# Shaping a nanobody against a Spo0A homolog

The target is a homolog of stage 0 sporulation protein A (Spo0A) from Eubacteriales, possibly a single domain of it. The binder is a 114-residue nanobody, numbered sequentially along its chain.

Target sequence: MKKILLIDDNDTYTWCLQKYLQHRGYPVKTACTLKEARAAIQEEIPLVVCCDLDLPDGSGMDFLDEVRATDKEMPFILASCHDKDDYEQEAKRRGVTLCMDKMKGLLLQDKLVEYAYRQLSGEKKKTLTGRGFRALSCITD

Starting nanobody: QVQLVETGGGLVQPGGSLRLSCTASGFTFRLYALTWYRQAPGKQRELVAVIFRGIDYANYTDSVRGRFTISRDNTKNMVYLQMNSLKPEDTAVYYCNVLLSDSWGQGTQVTVSS

Modelled complex:
Amino acid sequence: MKKILLIDDNDTYTWCLQKYLQHRGYPVKTACTLKEARAAIQEEIPLVVCCDLDLPDGSGMDFLDEVRATDKEMPFILASCHDKDDYEQEAKRRGVTLCMDKMKGLLLQDKLVEYAYRQLSGEKKKTLTGRGFRALSCITD
Amino acid sequence: QVQLVETGGGLVQPGGSLRLSCTASGFTFRLYALTWYRQAPGKQRELVAVIFRGIDYANYTDSVRGRFTISRDNTKNMVYLQMNSLKPEDTAVYYCNVLLSDSWGQGTQVTVSS
């Protein structure tokens, strides 16, 4: 089962976001470092990646390059406490899906759910399009 | 910038209850997850509870689950922590905050002692 991959070294933030996403019905894998993130992607292709811009062992921007070398379509969100105007143009040139402000991070949670839903809907498009995340699970429950 | 004022702490016997309040300003309150943390003497500050916007989803660390309840009032920019069945290990300074904020208030002391 594909999981949302959260790559962030702030344990409290990661725990809070993971619990929210799990409550919304999405399985989550966490990584505190890029080394752990690389291992997680090798083990299983994630549904969506949310990667902090600054990690103890490197930059989320460089990890974006690594992912884009082999997968141009995987949803990849860069998140930071920095103003996104400071890094967004560079990230777009490297093929980021979206840049988000972690301090407004609960909007980030909504975007993670949105992209996870789109990925699942894309996979179900070949068999059924009648069930949408928005039509069934997000709206009614 | 962000300002947080915690109140409602005090001395209470084991098994007792307290209700903490936090007034928040300097940001659009309703858009943010609010948290309670605590710091016991000689320990690191630790998360106690979180309440999210938009869904009223709350969660708790295992040590307080079932005894503490976090709530918020978006019209008054207030976050609360109802603490029941208090134990000596709940003794700490309690802080509220916006998730990810590094701006801390003075906190409010809770002491559970027989």

The target's site comprises a helical face from Thr12 to His23, a helical stretch from Gly105 to Gln109, and loops bearing Asn10, Cys81 and Lys102 to Lys104. All structures and binding effects here are computed predictions, not measurements. Each mutant is made from the best design so far, the current lead, and compared with it.

## 1. R53A

Problem: Is the predicted effect of R53A on affinity positive, negative, or null?

Solution: Strongly positive, and this mutant becomes the current lead. In CDR2, Arg53 touches the target's Leu106 and forms a salt bridge with Asp110. Alanine gives up the bridge, keeps Leu106 and hydrogen-bonds through its backbone to Gln109. The binder's Leu31 also gains backbone-to-backbone hydrogen bonds with Gly105 and Leu106. The short side chain probably lets both loops settle closer.

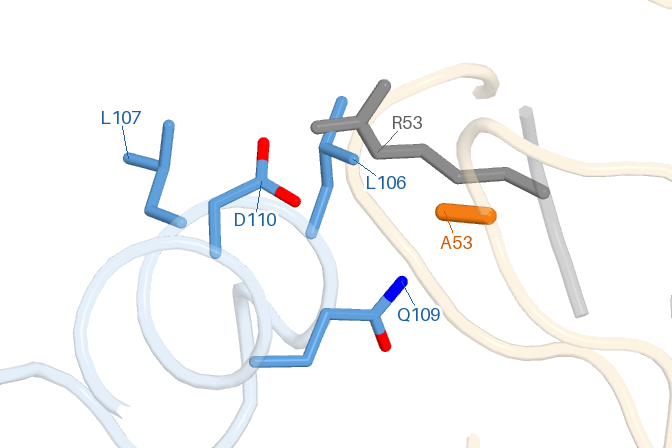
R53A near Leu106, Gln109 and Asp110, with the old side chain gray, the new one orange and target residues blue. Dashes in these pictures mark polar contacts in a single prediction; the text goes by what most predictions agree on, which may be fewer bonds.

## 2. F52Y

Problem: Is the F52Y mutant predicted to gain or lose affinity?

Solution: Neither, so the current lead stays. Both rings rest on the target's Cys16 and Tyr20, and tyrosine adds a hydrogen bond to the Cys16 backbone. Losing the binder's bonds from Leu31 to Gly105 and from Ala53 to Gln109 may cancel that gain.

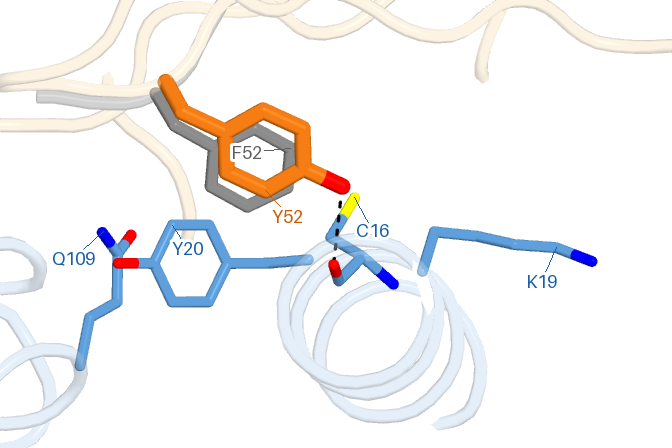
F52Y beside the target's Cys16, Lys19 and Tyr20.

## 3. L31F and Y57V

Problem: Is modelled binding impaired by L31F with Y57V?

Solution: Yes, and neither is kept. In CDR1, Phe31 retains its backbone bonds but shifts its packing from the target's Leu106 to Lys104 and Leu107. In CDR2, Val57 keeps Lys19 and picks up Trp15, but lacks tyrosine's reach to Tyr20 and His23. Either replacement could be responsible.

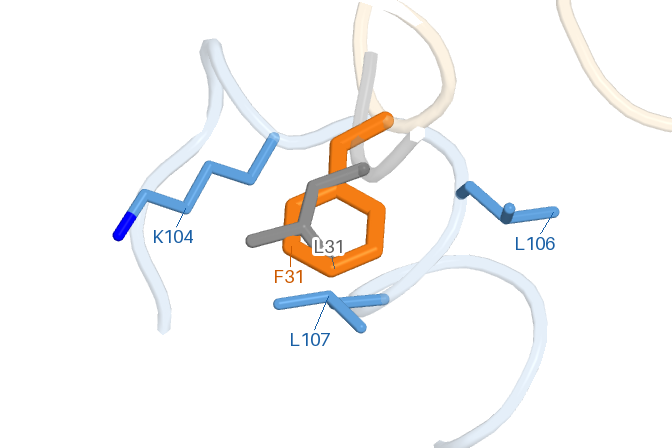
L31F beside the target's Lys104, Leu106 and Leu107.

## 4. L100Y

Problem: Does L100Y hurt predicted binding?

Solution: Yes, badly, so leucine stays. Leu100 in CDR3 nestles among the target's Tyr13, Cys81, Lys102 and Met103. Tyrosine keeps these neighbors, adds Asn10 and hydrogen-bonds to Lys102. However, the binder's Leu31 loses its backbone bonds to Gly105 and Leu106, suggesting that the bulky ring is accommodated at a cost elsewhere.

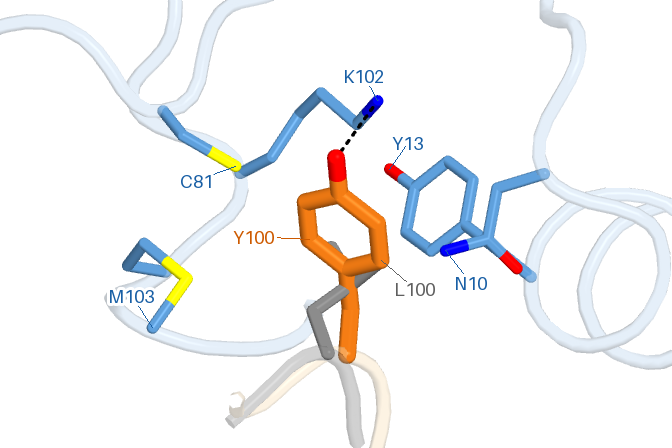
L100Y among the target's Asn10, Tyr13, Cys81, Lys102 and Met103.

## 5. Y57G and L100R

Problem: Is Y57G with L100R a predicted help, a hindrance, or neither?

Solution: A major hindrance, and both are dropped. The mutant has no reliable docked position, so contacts cannot explain it. Glycine removes the ring lying on the target's Lys19, Tyr20 and His23, while arginine brings a positive charge to the spot beside Lys102. Either might be costly.

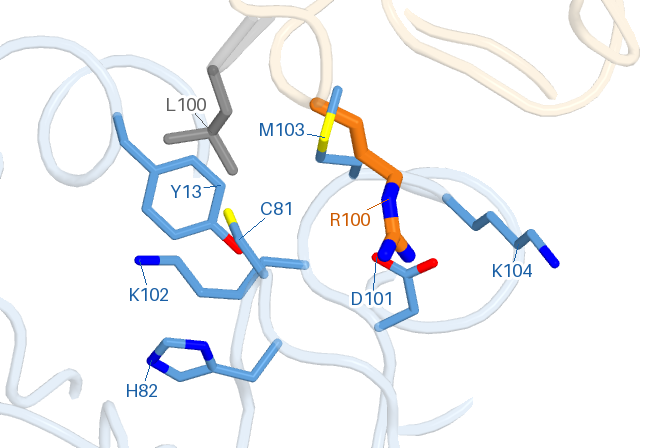
L100R, laid onto the earlier design's pose, near the target's Tyr13, Cys81, Lys102 and Met103.

## 6. F52W

Problem: Is the computed effect of F52W on affinity positive, negative, or null?

Solution: Negative, so the current lead stands. Tryptophan extends beyond the target's Cys16 and Tyr20 to Tyr13, Leu17 and Gly105, and hydrogen-bonds to Gln109. Meanwhile, the binder's Leu47 leaves Trp15 and its Leu99 leaves Cys16. The larger ring may prop the surfaces apart.

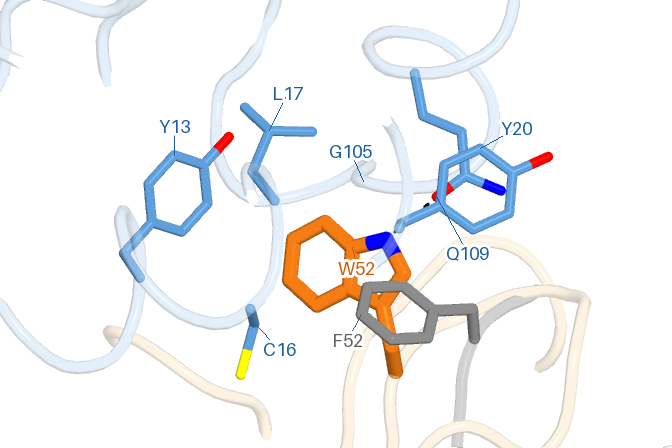
F52W among the target's Tyr13, Cys16, Leu17, Tyr20 and Gln109.

## 7. R30S and F52V

Problem: Does the mutant with R30S and F52V gain or lose predicted affinity?

Solution: It gains, and both replacements enter the current lead. Position 30 in CDR1 only grazes the target's Leu106, before and after. Val52 keeps Cys16 and trades Tyr20 for Trp15. The binder's Val50 and Leu99 now reach Thr12, and Ile55 reaches His23, though some packing on Leu106, Trp15 and Tyr20 is lost elsewhere. A compact residue at 52 may seat the helix better, but this pair cannot settle the credit.

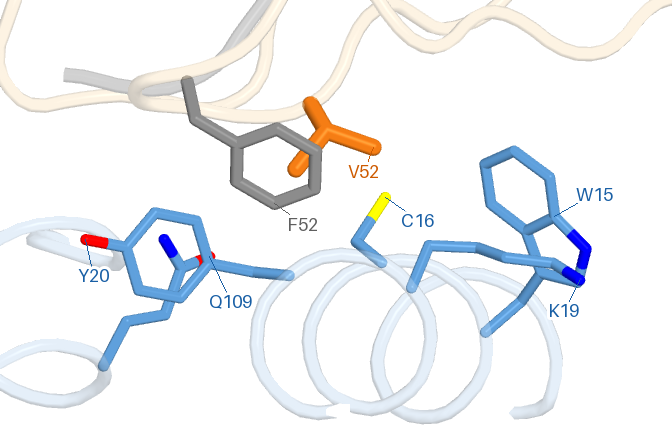
F52V beside the target's Trp15, Cys16 and Tyr20.

## 8. V52Y

Problem: Is predicted binding impaired by V52Y?

Solution: Yes, so valine stays. Tyrosine leaves the target's Trp15 for Tyr20 and again bonds to the Cys16 backbone. The recently gained contacts with Thr12 and His23 disappear, although others form. Since Ser30 is unchanged, this comparison supports a preference for valine over a ring at 52.

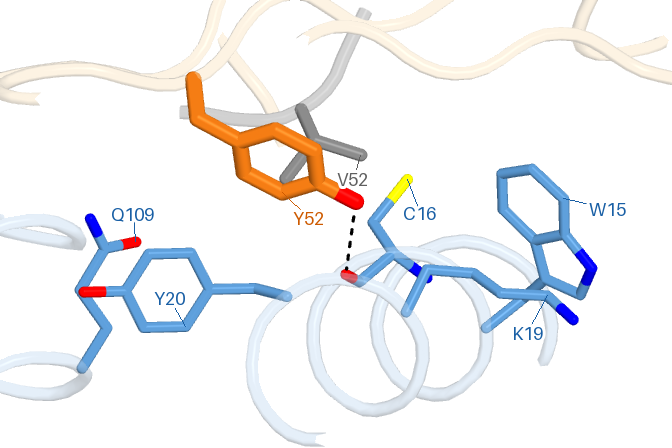
V52Y beside the target's Trp15, Cys16 and Tyr20.

## 9. Y57H

Problem: Does Y57H hurt modelled binding?

Solution: Yes, and it is discarded. Both rings lie against the target's Lys19, though tyrosine's larger face may suit that long side chain better. The binder's Tyr32 gains a hydrogen bond to the Met103 backbone, while Ala53 loses its bond to Gln109. These contacts offer no clear explanation.

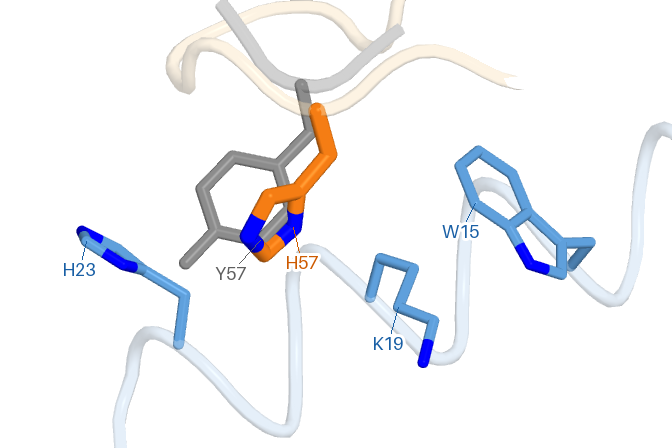
Y57H near the target's Trp15, Lys19 and His23.

## 10. S101P

Problem: What is the predicted verdict on S101P: a help, a hindrance, or neither?

Solution: A large hindrance, so serine remains. Ser101 in CDR3 merely brushes the target's Met103, and proline makes no consistent contact. Ala53 again loses its bond to Gln109. Proline restricts the backbone and lacks an amide hydrogen, so it may distort the loop carrying the binder's Leu99 and Leu100.

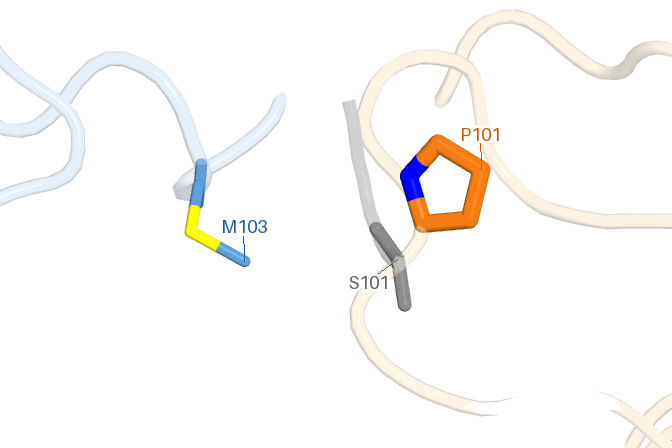
S101P near the target's Met103.

## 11. Y57E and L100D

Problem: Is the expected effect of Y57E with L100D on affinity positive, negative, or null?

Solution: Strongly negative, and neither is kept. Glu57 adds a salt bridge to the target's Lys19 and touches Trp15. Asp100 hydrogen-bonds to Asn10 and keeps Met103, but abandons Tyr13, Cys81 and Lys102. The bond from Ala53 to Gln109 also goes. Lost hydrophobic packing is a plausible cause, though the replacements cannot be judged separately.

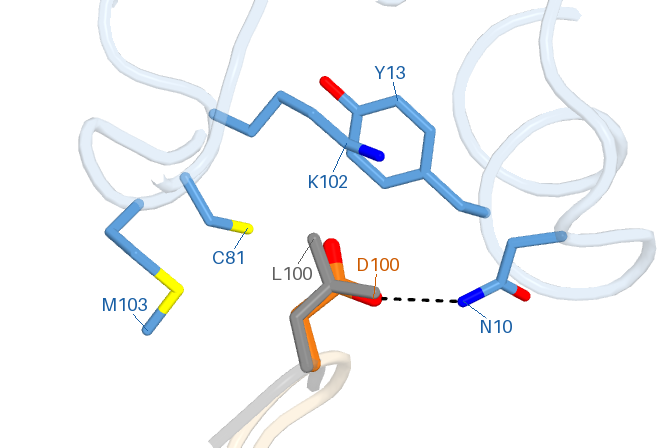
L100D near the target's Asn10, Tyr13, Cys81, Lys102 and Met103.

## 12. L99F

Problem: Is the L99F mutant expected to gain or lose affinity?

Solution: It loses a great deal, so the current lead holds. Leu99 in CDR3 sits against the target's Thr12 and Tyr13. With phenylalanine the binding arrangement is too uncertain to read contacts from. The rigid ring may not fit against this helix.

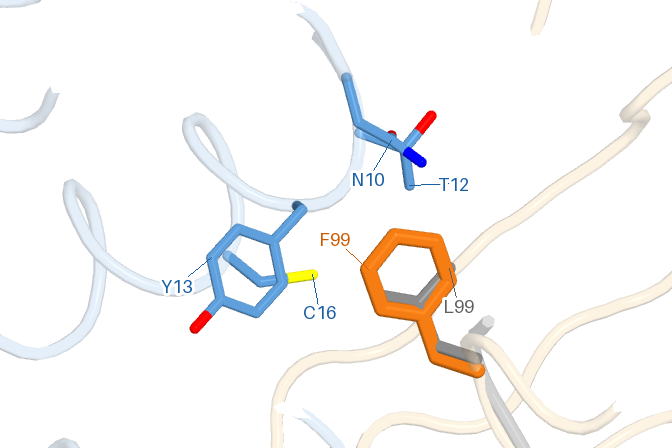
L99F near the target's Thr12, Tyr13 and Cys16.

## 13. A33N

Problem: Is computed binding impaired by A33N?

Solution: Not at all; it is enhanced, and this mutant becomes the current lead. Ala33 in CDR1 scarcely reaches the target's Cys16, whereas asparagine packs against it. The binder's Ile55 gains Lys19, while Leu100 loses Met103. No new hydrogen bond appears, so the benefit may come from filling a small gap.

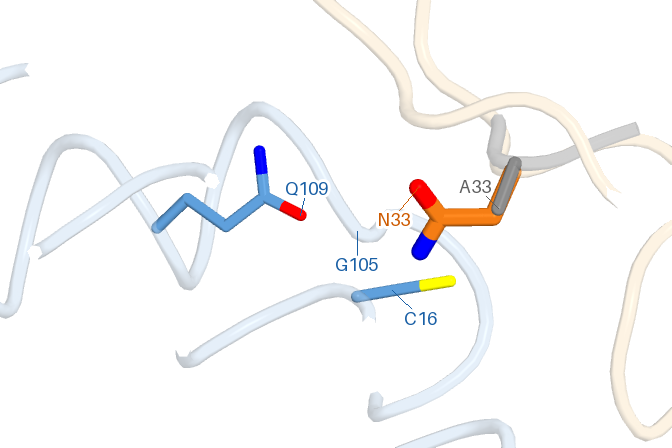
A33N beside the target's Cys16, Gly105 and Gln109.

## 14. A58G and L100Y

Problem: Does A58G with L100Y hurt predicted binding?

Solution: Yes, and both are set aside. Position 58 in CDR2 only skims the target's Trp15 either way. Tyr100 keeps leucine's neighbors and hydrogen-bonds to Asn10 and Lys102, so the contacts do not explain the decline. It agrees with the earlier L100Y result, but glycine's flexibility could also contribute.

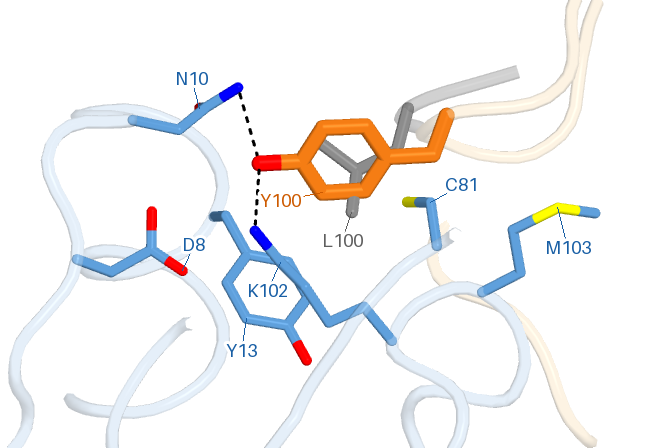
L100Y among the target's Asn10, Tyr13, Cys81 and Lys102.

## 15. L100V

Problem: Is L100V a help, a hindrance, or neither for modelled binding?

Solution: Neither, really, so leucine stays. Valine preserves packing on the target's Tyr13, Cys81 and Lys102 and also touches Met103. This spot appears to accept either modest aliphatic side chain.

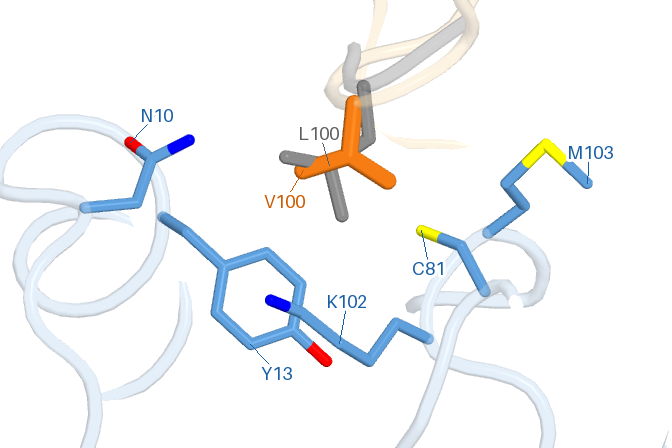
L100V among the target's Tyr13, Cys81, Lys102 and Met103.

## The resulting design

The best design is the lead from mutant 13, carrying R30S, A33N, F52V and R53A. It is predicted to bind far better than the starting nanobody, with a confidently modelled interface.

Final sequence: QVQLVETGGGLVQPGGSLRLSCTASGFTFSLYNLTWYRQAPGKQRELVAVIVAGIDYANYTDSVRGRFTISRDNTKNMVYLQMNSLKPEDTAVYYCNVLLSDSWGQGTQVTVSS

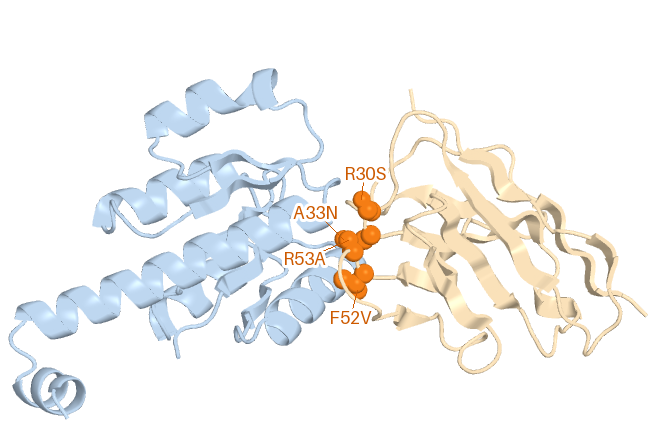
The final complex, with the target pale blue, the binder pale orange and side chains that differ from the start as orange spheres.

## What this target wants

The predictions favor close packing by modest side chains. Near the target's Gly105 to Gln109, they favor alanine over arginine at binder position 53, with backbone hydrogen bonds from both Ala53 and Leu31. The binder's Tyr32 covers the adjoining Met103 and Lys104.

Along the Thr12 to His23 helix, they favor compact Val52 and Asn33 against Cys16, and Leu99 against Thr12 and Tyr13. The binder's Leu47, Val50, Ile55 and Asn59 complete this surface. Tyr57 is worth keeping on Lys19, since every mutant that replaces it fares worse. Position 100 suits leucine or valine against Tyr13, Cys81 and Lys102.

The predictions argue against aromatic rings at 52, 99 and 100, proline at 101 and, less certainly, charges at 100. An extra side-chain hydrogen bond or salt bridge does not appear to compensate for a poorer fit.